Student: Which surface of the target, a flavodoxin-like domain-containing protein, does this minibinder cover?

Target: MVQNGNDLKDRLPEKTLLVVFSYHHMNTEKVAKVFANVLDAQVKTPRQVNPGELGDYDLIGFGSGIDSGRHYKELLDFADALPRVAGKKAFIFSTSAIVGADKVWKDHSALREKLQAKGYVIVDEFACKGYNTNSFLKYIGGMNKGRPNAEDLKQAEEFALGLKQKLKEM

Starting binder: SNHAELSEEDLQEILNILDGADEEDGTDYLARVFSRMGFDTSSSSVRAALSSLFSSVKRKIKAGDTDDAKEDLRIMRMALAQ

Co-folded model of the target and the binder:
């Protein structure tokens, strides 16, 4: 009888990297810390990542705040500079002044397109509200003060647990 | 009348008017737009925010970033509604 390690994926630890850019109030970094705890992930800014190390990771999460309907330029430029991959798994996340299913889909579209052009498979996406004092908002005390809140971070945790389960079933 | 949301047509009309306006007229127009939607635009803090909104939108119109300019208007509406 041949002993066979047919469950190679199940026996190898999944390595996860989160590439995160936070501008003000550490909104996206707060969400990323929840993801990192659930996924046992390393968290790096775009500037901290060497492109050659990306091959070491089974899953890469990409996240920033939303500025003018898209992720911040620092993250978008990082995505443009990525080497091509053969179906590496990724997920996208954001914090924003405004969230809603259609808005989030549009907000993520630039990053999604860049990652897919590099050969990534986007397995899921997350967004929640974040405190924003950019531009004209500062004069009226900002928008979404206190966000991400405990409920937002609970939803982030549930998302990451669901993602972990989804990846085991792939 | 009182509008719950800004349609794409509303947003484009606002941009067309602001494109031809100076700061005083543009800020006053924006104050009227949001007041007609039911928001109180009389406070000095809201008036400062509207002047800053005008500057942001005008800069984006001049740069050809019309989608970004529309997003500014949507964000201001949502902020006033909070």
């Amino acid at each position: 009888m041949v002993q066979n390690g047919n469950d190679l994926k199940d026996r190898l630890p999944e390595k996860t990297l989160l590439v995160v850019f936070s501008y003000h109030h550490m909104n996206t970094e707060k969400v990323a810390k929840v993801f990192a705890n659930v996924l046992d992930a390393q968290v790096k800014t775009p500037r901290q990542v060497n492109p050659g190390e990306l091959g070491d990771y089974d899953l890469i999460g990409f996240g920033s705040g939303i500025d003018s309907g898209r992720h911040y330029k620092e993250l978008l430029d990082f995505a443009d500079a990525l080497p091509r991959v053969a179906g590496k798994k990724a997920f996208i996340f954001s914090t924003s002044a405004i969230v809603g299913a259609d808005k989030v889909w549009k907000d993520h579209s630039a990053l999604r397109e860049k990652l897919q052009a590099k050969g990534y498979v986007i397995v899921d996406e997350f967004a929640c509200k974040g405190y924003n004092t950019n531009s004209f908002l500062k004069y009226i005390g900002g928008m979404n003060k206190g966000r991400p809140n405990a409920e937002d971070l609970k939803q982030a945790e549930e998302f990451a647990l669901g993602l972990k389960q989804k990846l085991k079933e792939m | 009348s009182n509008h719950a949301e800004l349609s794409e047509e509303d947003l484009q009309e606002i941009l067309n008017i602001l494109d031809g306006a100076d700061e005083e007229d543009g800020t006053d127009y924006l104050a009227r737009v949001f007041s007609r939607m039911g928001f109180d635009t009389s406070s000095s803090s809201v008036r400062a925010a509207l002047s800053s909104l005008f500057s942001s939108v005008k800069r984006k119109i001049k740069a050809g970033d019309t989608d970004d300019a529309k997003e500014d208007l949507r964000i201001m509406r949502m902020a006033l509604a909070q």

Tutor: The binder's third and fourth helices cover a hydrophobic patch formed by the target's Ile98, Phe136, Leu137, Tyr139, Ile140 and Met143. The target's Ser68, Arg70 and Lys103 offer polar contacts. Every structure and binding effect here is computed, with no experiment behind it. Each design is compared with the template, the best so far.

Student: What about D68Y with A79L? The binder's Asp68 touches the target's Ser68 and forms a salt bridge with Arg70, while Ala79 meets Met143.

Tutor: The design scores below the template and cannot be placed reliably. Lost charge or added bulk could be responsible.

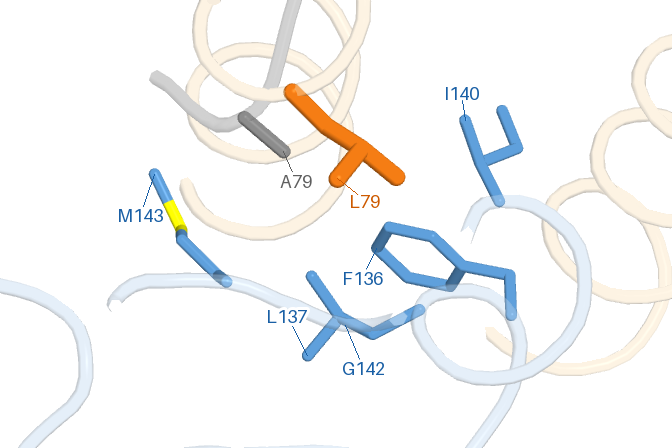
A79L, with the old side chain gray, the new one orange and target residues, including Ile140 and Met143, blue. Each close-up shows one of several predicted models, with close polar atoms joined by dashes; some don't hold up in repeat predictions, and the text doesn't count them.

Student: And M76L? The binder's Met76 lies against the target's Phe136 and Ile140.

Tutor: The score is essentially unchanged, so the template stays. Leucine keeps only Phe136, but the binder's Leu80 picks up Ile140, perhaps compensating.

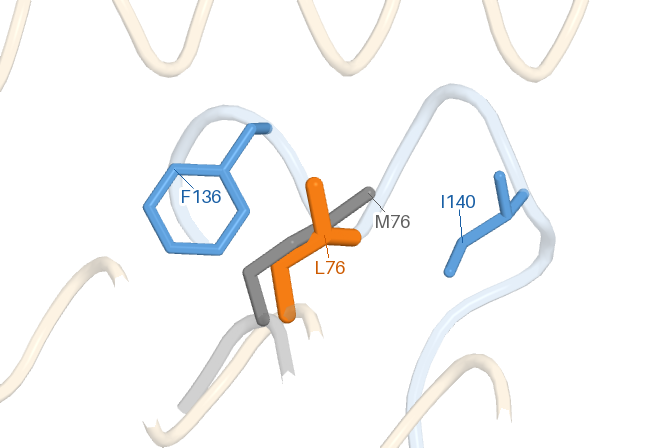
M76L beside the target's Phe136 and Ile140.

Student: What if that methionine becomes aromatic, with M76F?

Tutor: The calculation shows no clear preference, and methionine stays. The ring touches the target's Phe136 but misses Ile140, at no evident cost in this template.

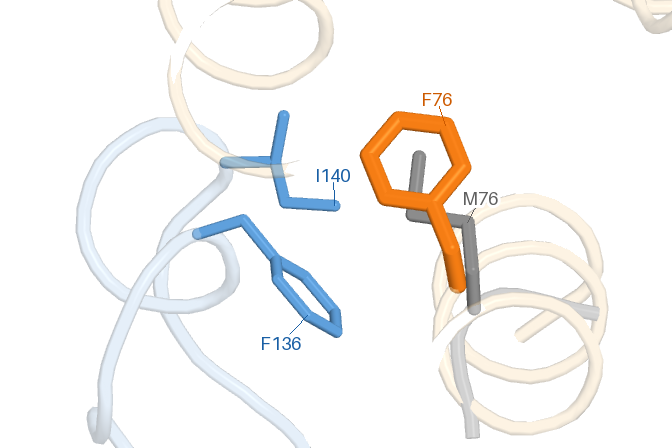
M76F with the target's Phe136 and Ile140.

Student: How about A49I with Q82M? The binder's Ala49 grazes the target's Phe136, Tyr139 and Ile140. Gln82 touches Met143 and hydrogen-bonds to the backbone of Gly142 and Asn144.

Tutor: That is a large predicted loss, with no dependable binding pose. Methionine cannot replace the amide's hydrogen bonds, and isoleucine may crowd the patch, but their effects cannot be separated.

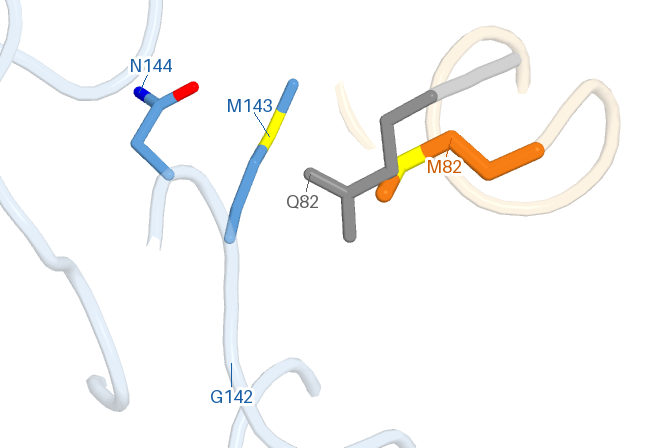
Q82M near the target's Gly142, Met143 and Asn144.

Student: Suppose A49S comes with D72E, where the binder's Asp72 rests on the target's Phe136?

Tutor: The pair is inferior by the score, and its placement is uncertain. Either a hydroxyl or a longer acid might sit poorly beside these hydrophobic residues.

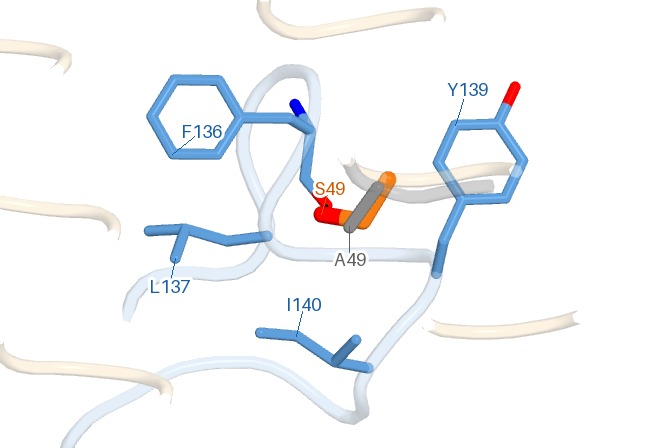
A49S near the target's Phe136, Tyr139 and Ile140.

Student: What does M78A do? The binder's Met78 touches the target's Ile98 and Met143.

Tutor: It is expected to enhance affinity, and becomes the template. Alanine keeps only Ile98. The binder's Ile75 also leaves Ile98, and its Lys60 loses a hydrogen bond to the target's Ser68. These losses don't explain the gain, though a small side chain may let the helix settle more comfortably.

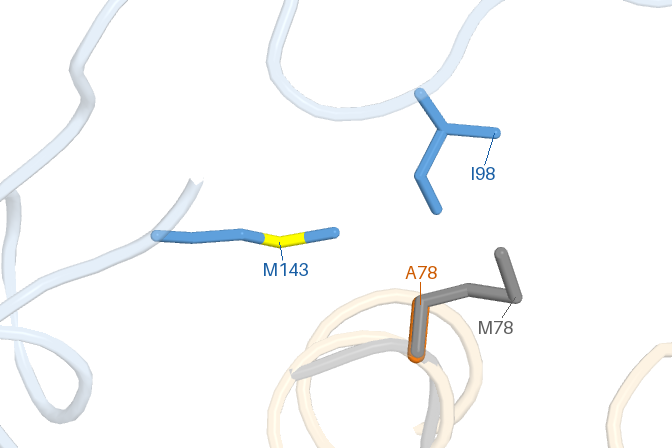
M78A beside the target's Ile98 and Met143.

Student: And I17V? Ile17, in the binder's first helix, has no lasting contact with the target.

Tutor: This design scores above the template and replaces it. Valine makes no lasting contact either, so any benefit is presumably indirect, perhaps through the binder's own packing.

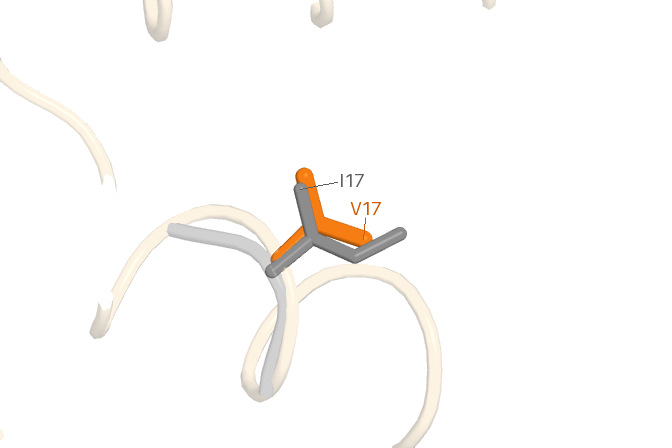
I17V, with no target residue close enough to be drawn.

Student: How does M76F fare on this template, where Met76 still meets the target's Phe136 and Ile140?

Tutor: Here it is disfavored by the calculation. The ring again touches only Phe136. Since it missed Ile140 in the neutral design too, that alone cannot explain the result; the earlier edits may alter what fits.

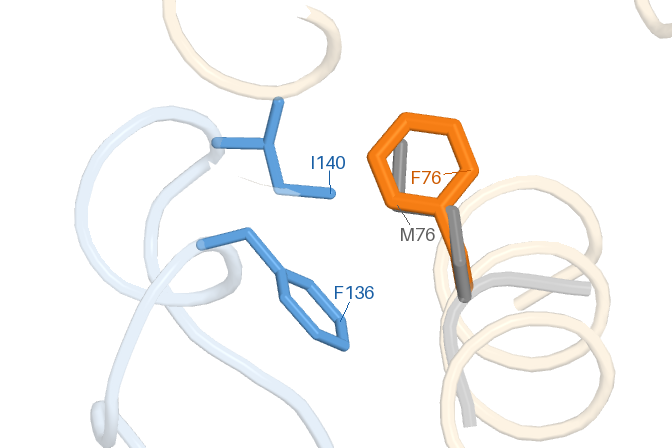
M76F on the updated template, near the target's Phe136 and Ile140.

Student: What about D68T with R74Y? The binder's Asp68 still engages the target's Ser68 and Arg70, and Arg74 only brushes Ile98.

Tutor: They score about level with the template, which stays. Threonine keeps Ser68 without the salt bridge, while tyrosine settles against Ile98. The effects might cancel, or both might be small.

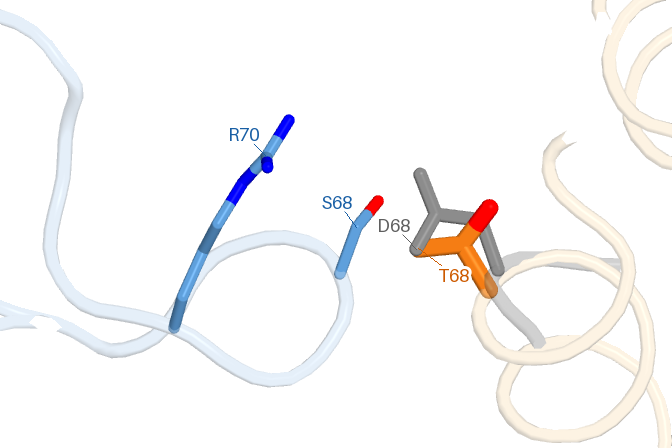
D68T beside the target's Ser68 and Arg70.

Student: And L53N, where the binder's Leu53 leans on the target's Phe136?

Tutor: Affinity is expected to fall sharply. Asparagine still touches Phe136, and the binder's Lys60 regains its bond to Ser68. A polar amide is probably a poor substitute for leucine against an aromatic ring.

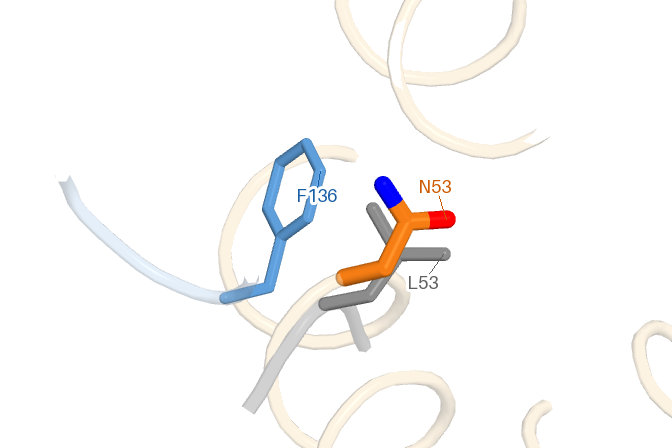
L53N against the target's Phe136.

Student: What happens with Q82V alone? The binder's Gln82 holds the target's Gly142 to Asn144 loop.

Tutor: The design scores far below the template. Valine makes no steady contact with the target, which suggests that glutamine's reach and hydrogen bonds anchor this end of the binder.

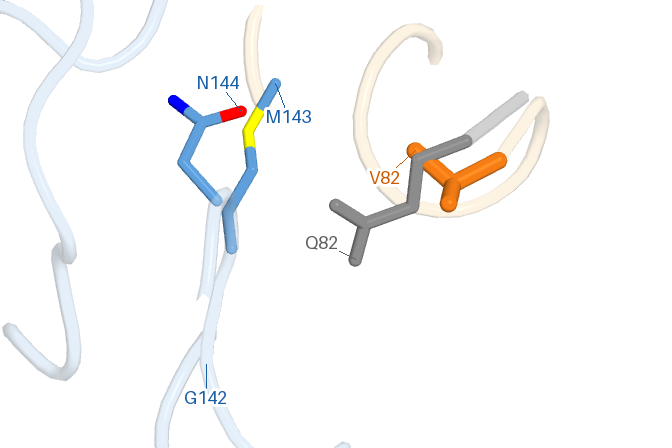
Q82V near the target's Gly142, Met143 and Asn144.

Student: And D68P, replacing the aspartate that meets the target's Ser68 and Arg70?

Tutor: It brings a predicted loss. Proline keeps Ser68 but forfeits the salt bridge, and the binder's Glu71 now touches Gly69. Farther along, the binder's Ala79 leaves Met143 and Gln82 loses its bond to Asn144. Threonine lacked the salt bridge too, so proline may additionally shift the helix.

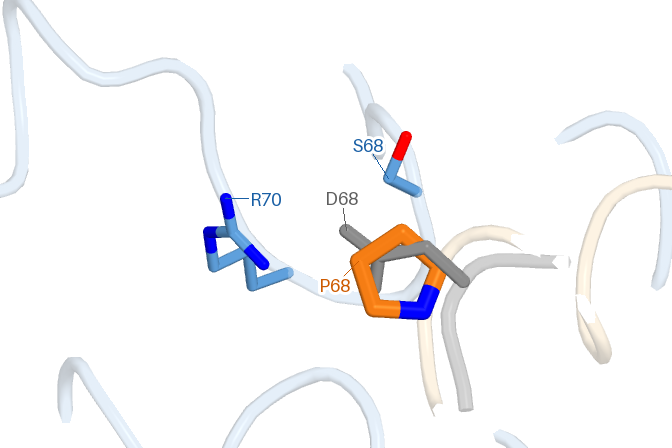
D68P beside the target's Ser68 and Arg70.

Student: How about L53F with I75M? Both binder residues contact the target's Phe136, and Ile75 also meets Leu137.

Tutor: By the score this is far inferior, and no trustworthy pose emerges. Both replacements are hydrophobic, so shape may matter here, though neither can be singled out.

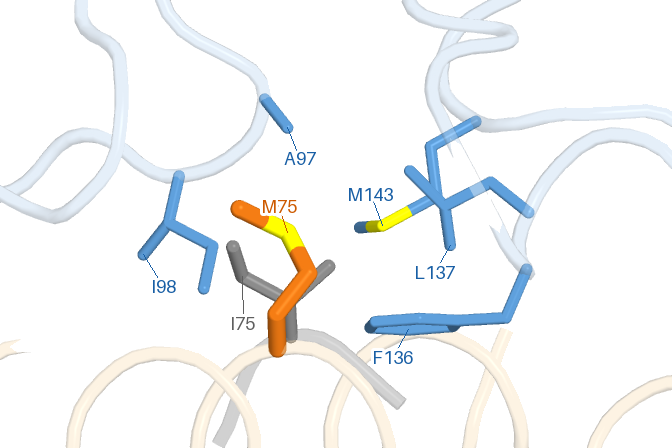
I75M near the target's Ile98, Phe136 and Leu137.

Student: What about A79Y, at the binder alanine facing the target's Met143?

Tutor: The calculation strongly disfavors it and leaves the binding pose uncertain. There is probably too little room for a ring, consistent with the earlier design containing leucine here.

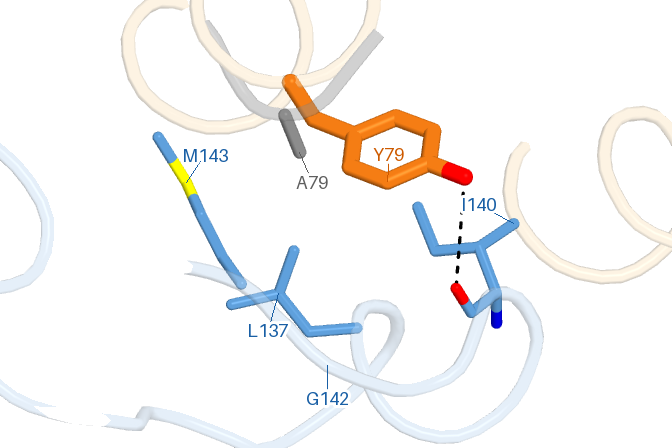
A79Y among the target's Leu137, Ile140, Gly142 and Met143.

Student: And A48V with S56M? The binder's Ala48 touches the target's Tyr139, while Ser56 skims Ser135 and Phe136.

Tutor: Together they are expected to reduce affinity. Valine keeps Tyr139, methionine lies against Ser135 and Phe136, and the binder's Lys60 bonds to Ser68. However, its Ala79 loses Met143, so the extra bulk may tilt the binder.

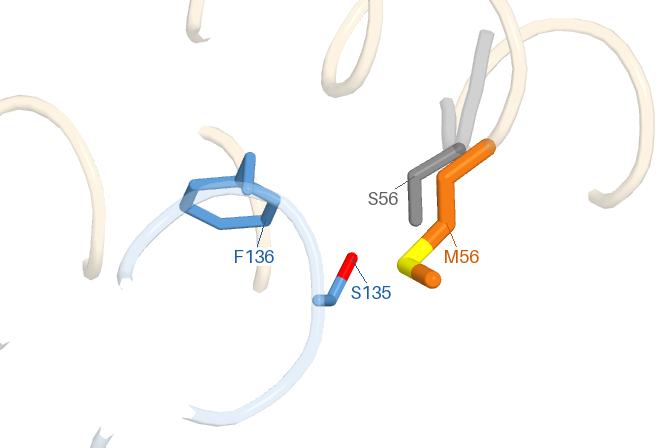
S56M beside the target's Ser135 and Phe136.

Student: What of E23P with D67E? Neither binder residue has a steady target contact.

Tutor: The pair gives a predicted gain and becomes the template. Neither new residue holds a contact, but the binder's Lys60 recovers its bond to the target's Ser68. That bond also appeared in lower-scoring designs, so the contacts leave the gain unexplained, and neither edit earns individual credit.

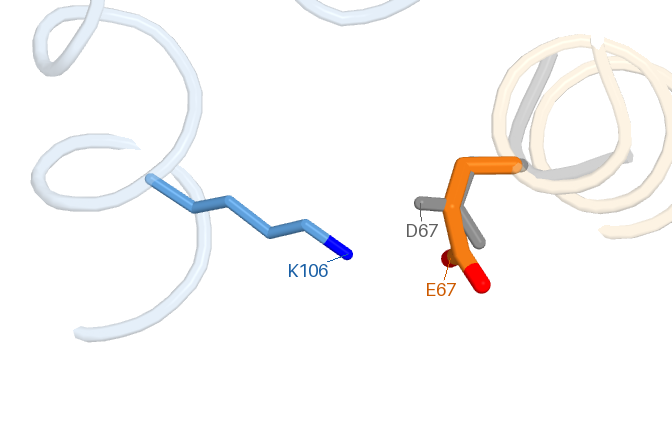
D67E with the target's Lys106.

Student: And E71A? The binder's Glu71 touches the target's Ser68 and forms a salt bridge with Lys103, but lies near the like-charged Asp107.

Tutor: It scores below the template. Alanine has no lasting target contact, and the binder's Lys60 loses Ser68 again. Glutamate's favorable contacts apparently outweigh any repulsion from Asp107.

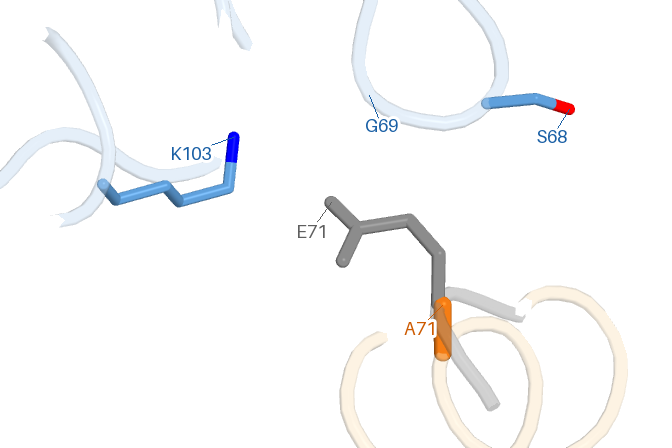
E71A near the target's Ser68, Gly69 and Lys103.

Student: Which design is best overall?

Tutor: The one carrying I17V, E23P, D67E and M78A. It scores far above the start, and its interface is predicted with confidence.

Final binder: SNHAELSEEDLQEILNVLDGADPEDGTDYLARVFSRMGFDTSSSSVRAALSSLFSSVKRKIKAGDTEDAKEDLRIMRAALAQ

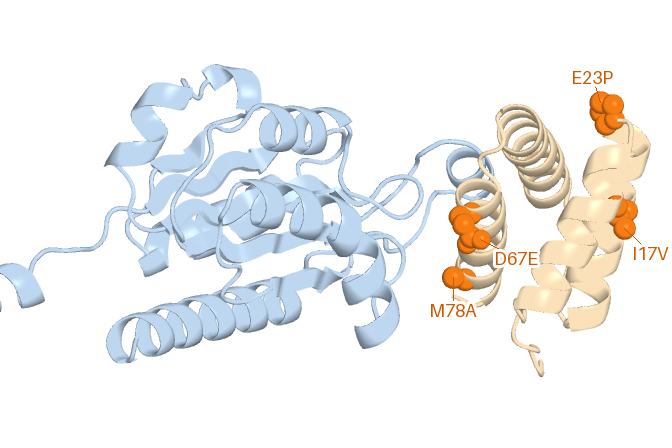
The final complex, with the target pale blue, the binder pale orange and side chains that differ from the start as orange spheres.

Student: So what does this target want from a binder?

Tutor: The predictions favor a close hydrophobic fit around the target's Phe136, supplied by the binder's Leu53, Ile75 and Met76, with Ala48 and Ser52 against Tyr139. They favor alanine at binder positions 78 and 79, facing Ile98 and Met143 respectively.

At the edges, they favor the binder's Gln82 bonding to the target's loop backbone and its Glu71 pairing with Lys103. The binder's Asp68 pairs with Arg70, although a design without that bridge scores similarly. Edits away from the interface can help too.

They argue against a polar amide at binder position 53, proline at 68, aromatic bulk at 79 and, depending on the template, at 76, and against stripping the polar side chains from 71 or 82.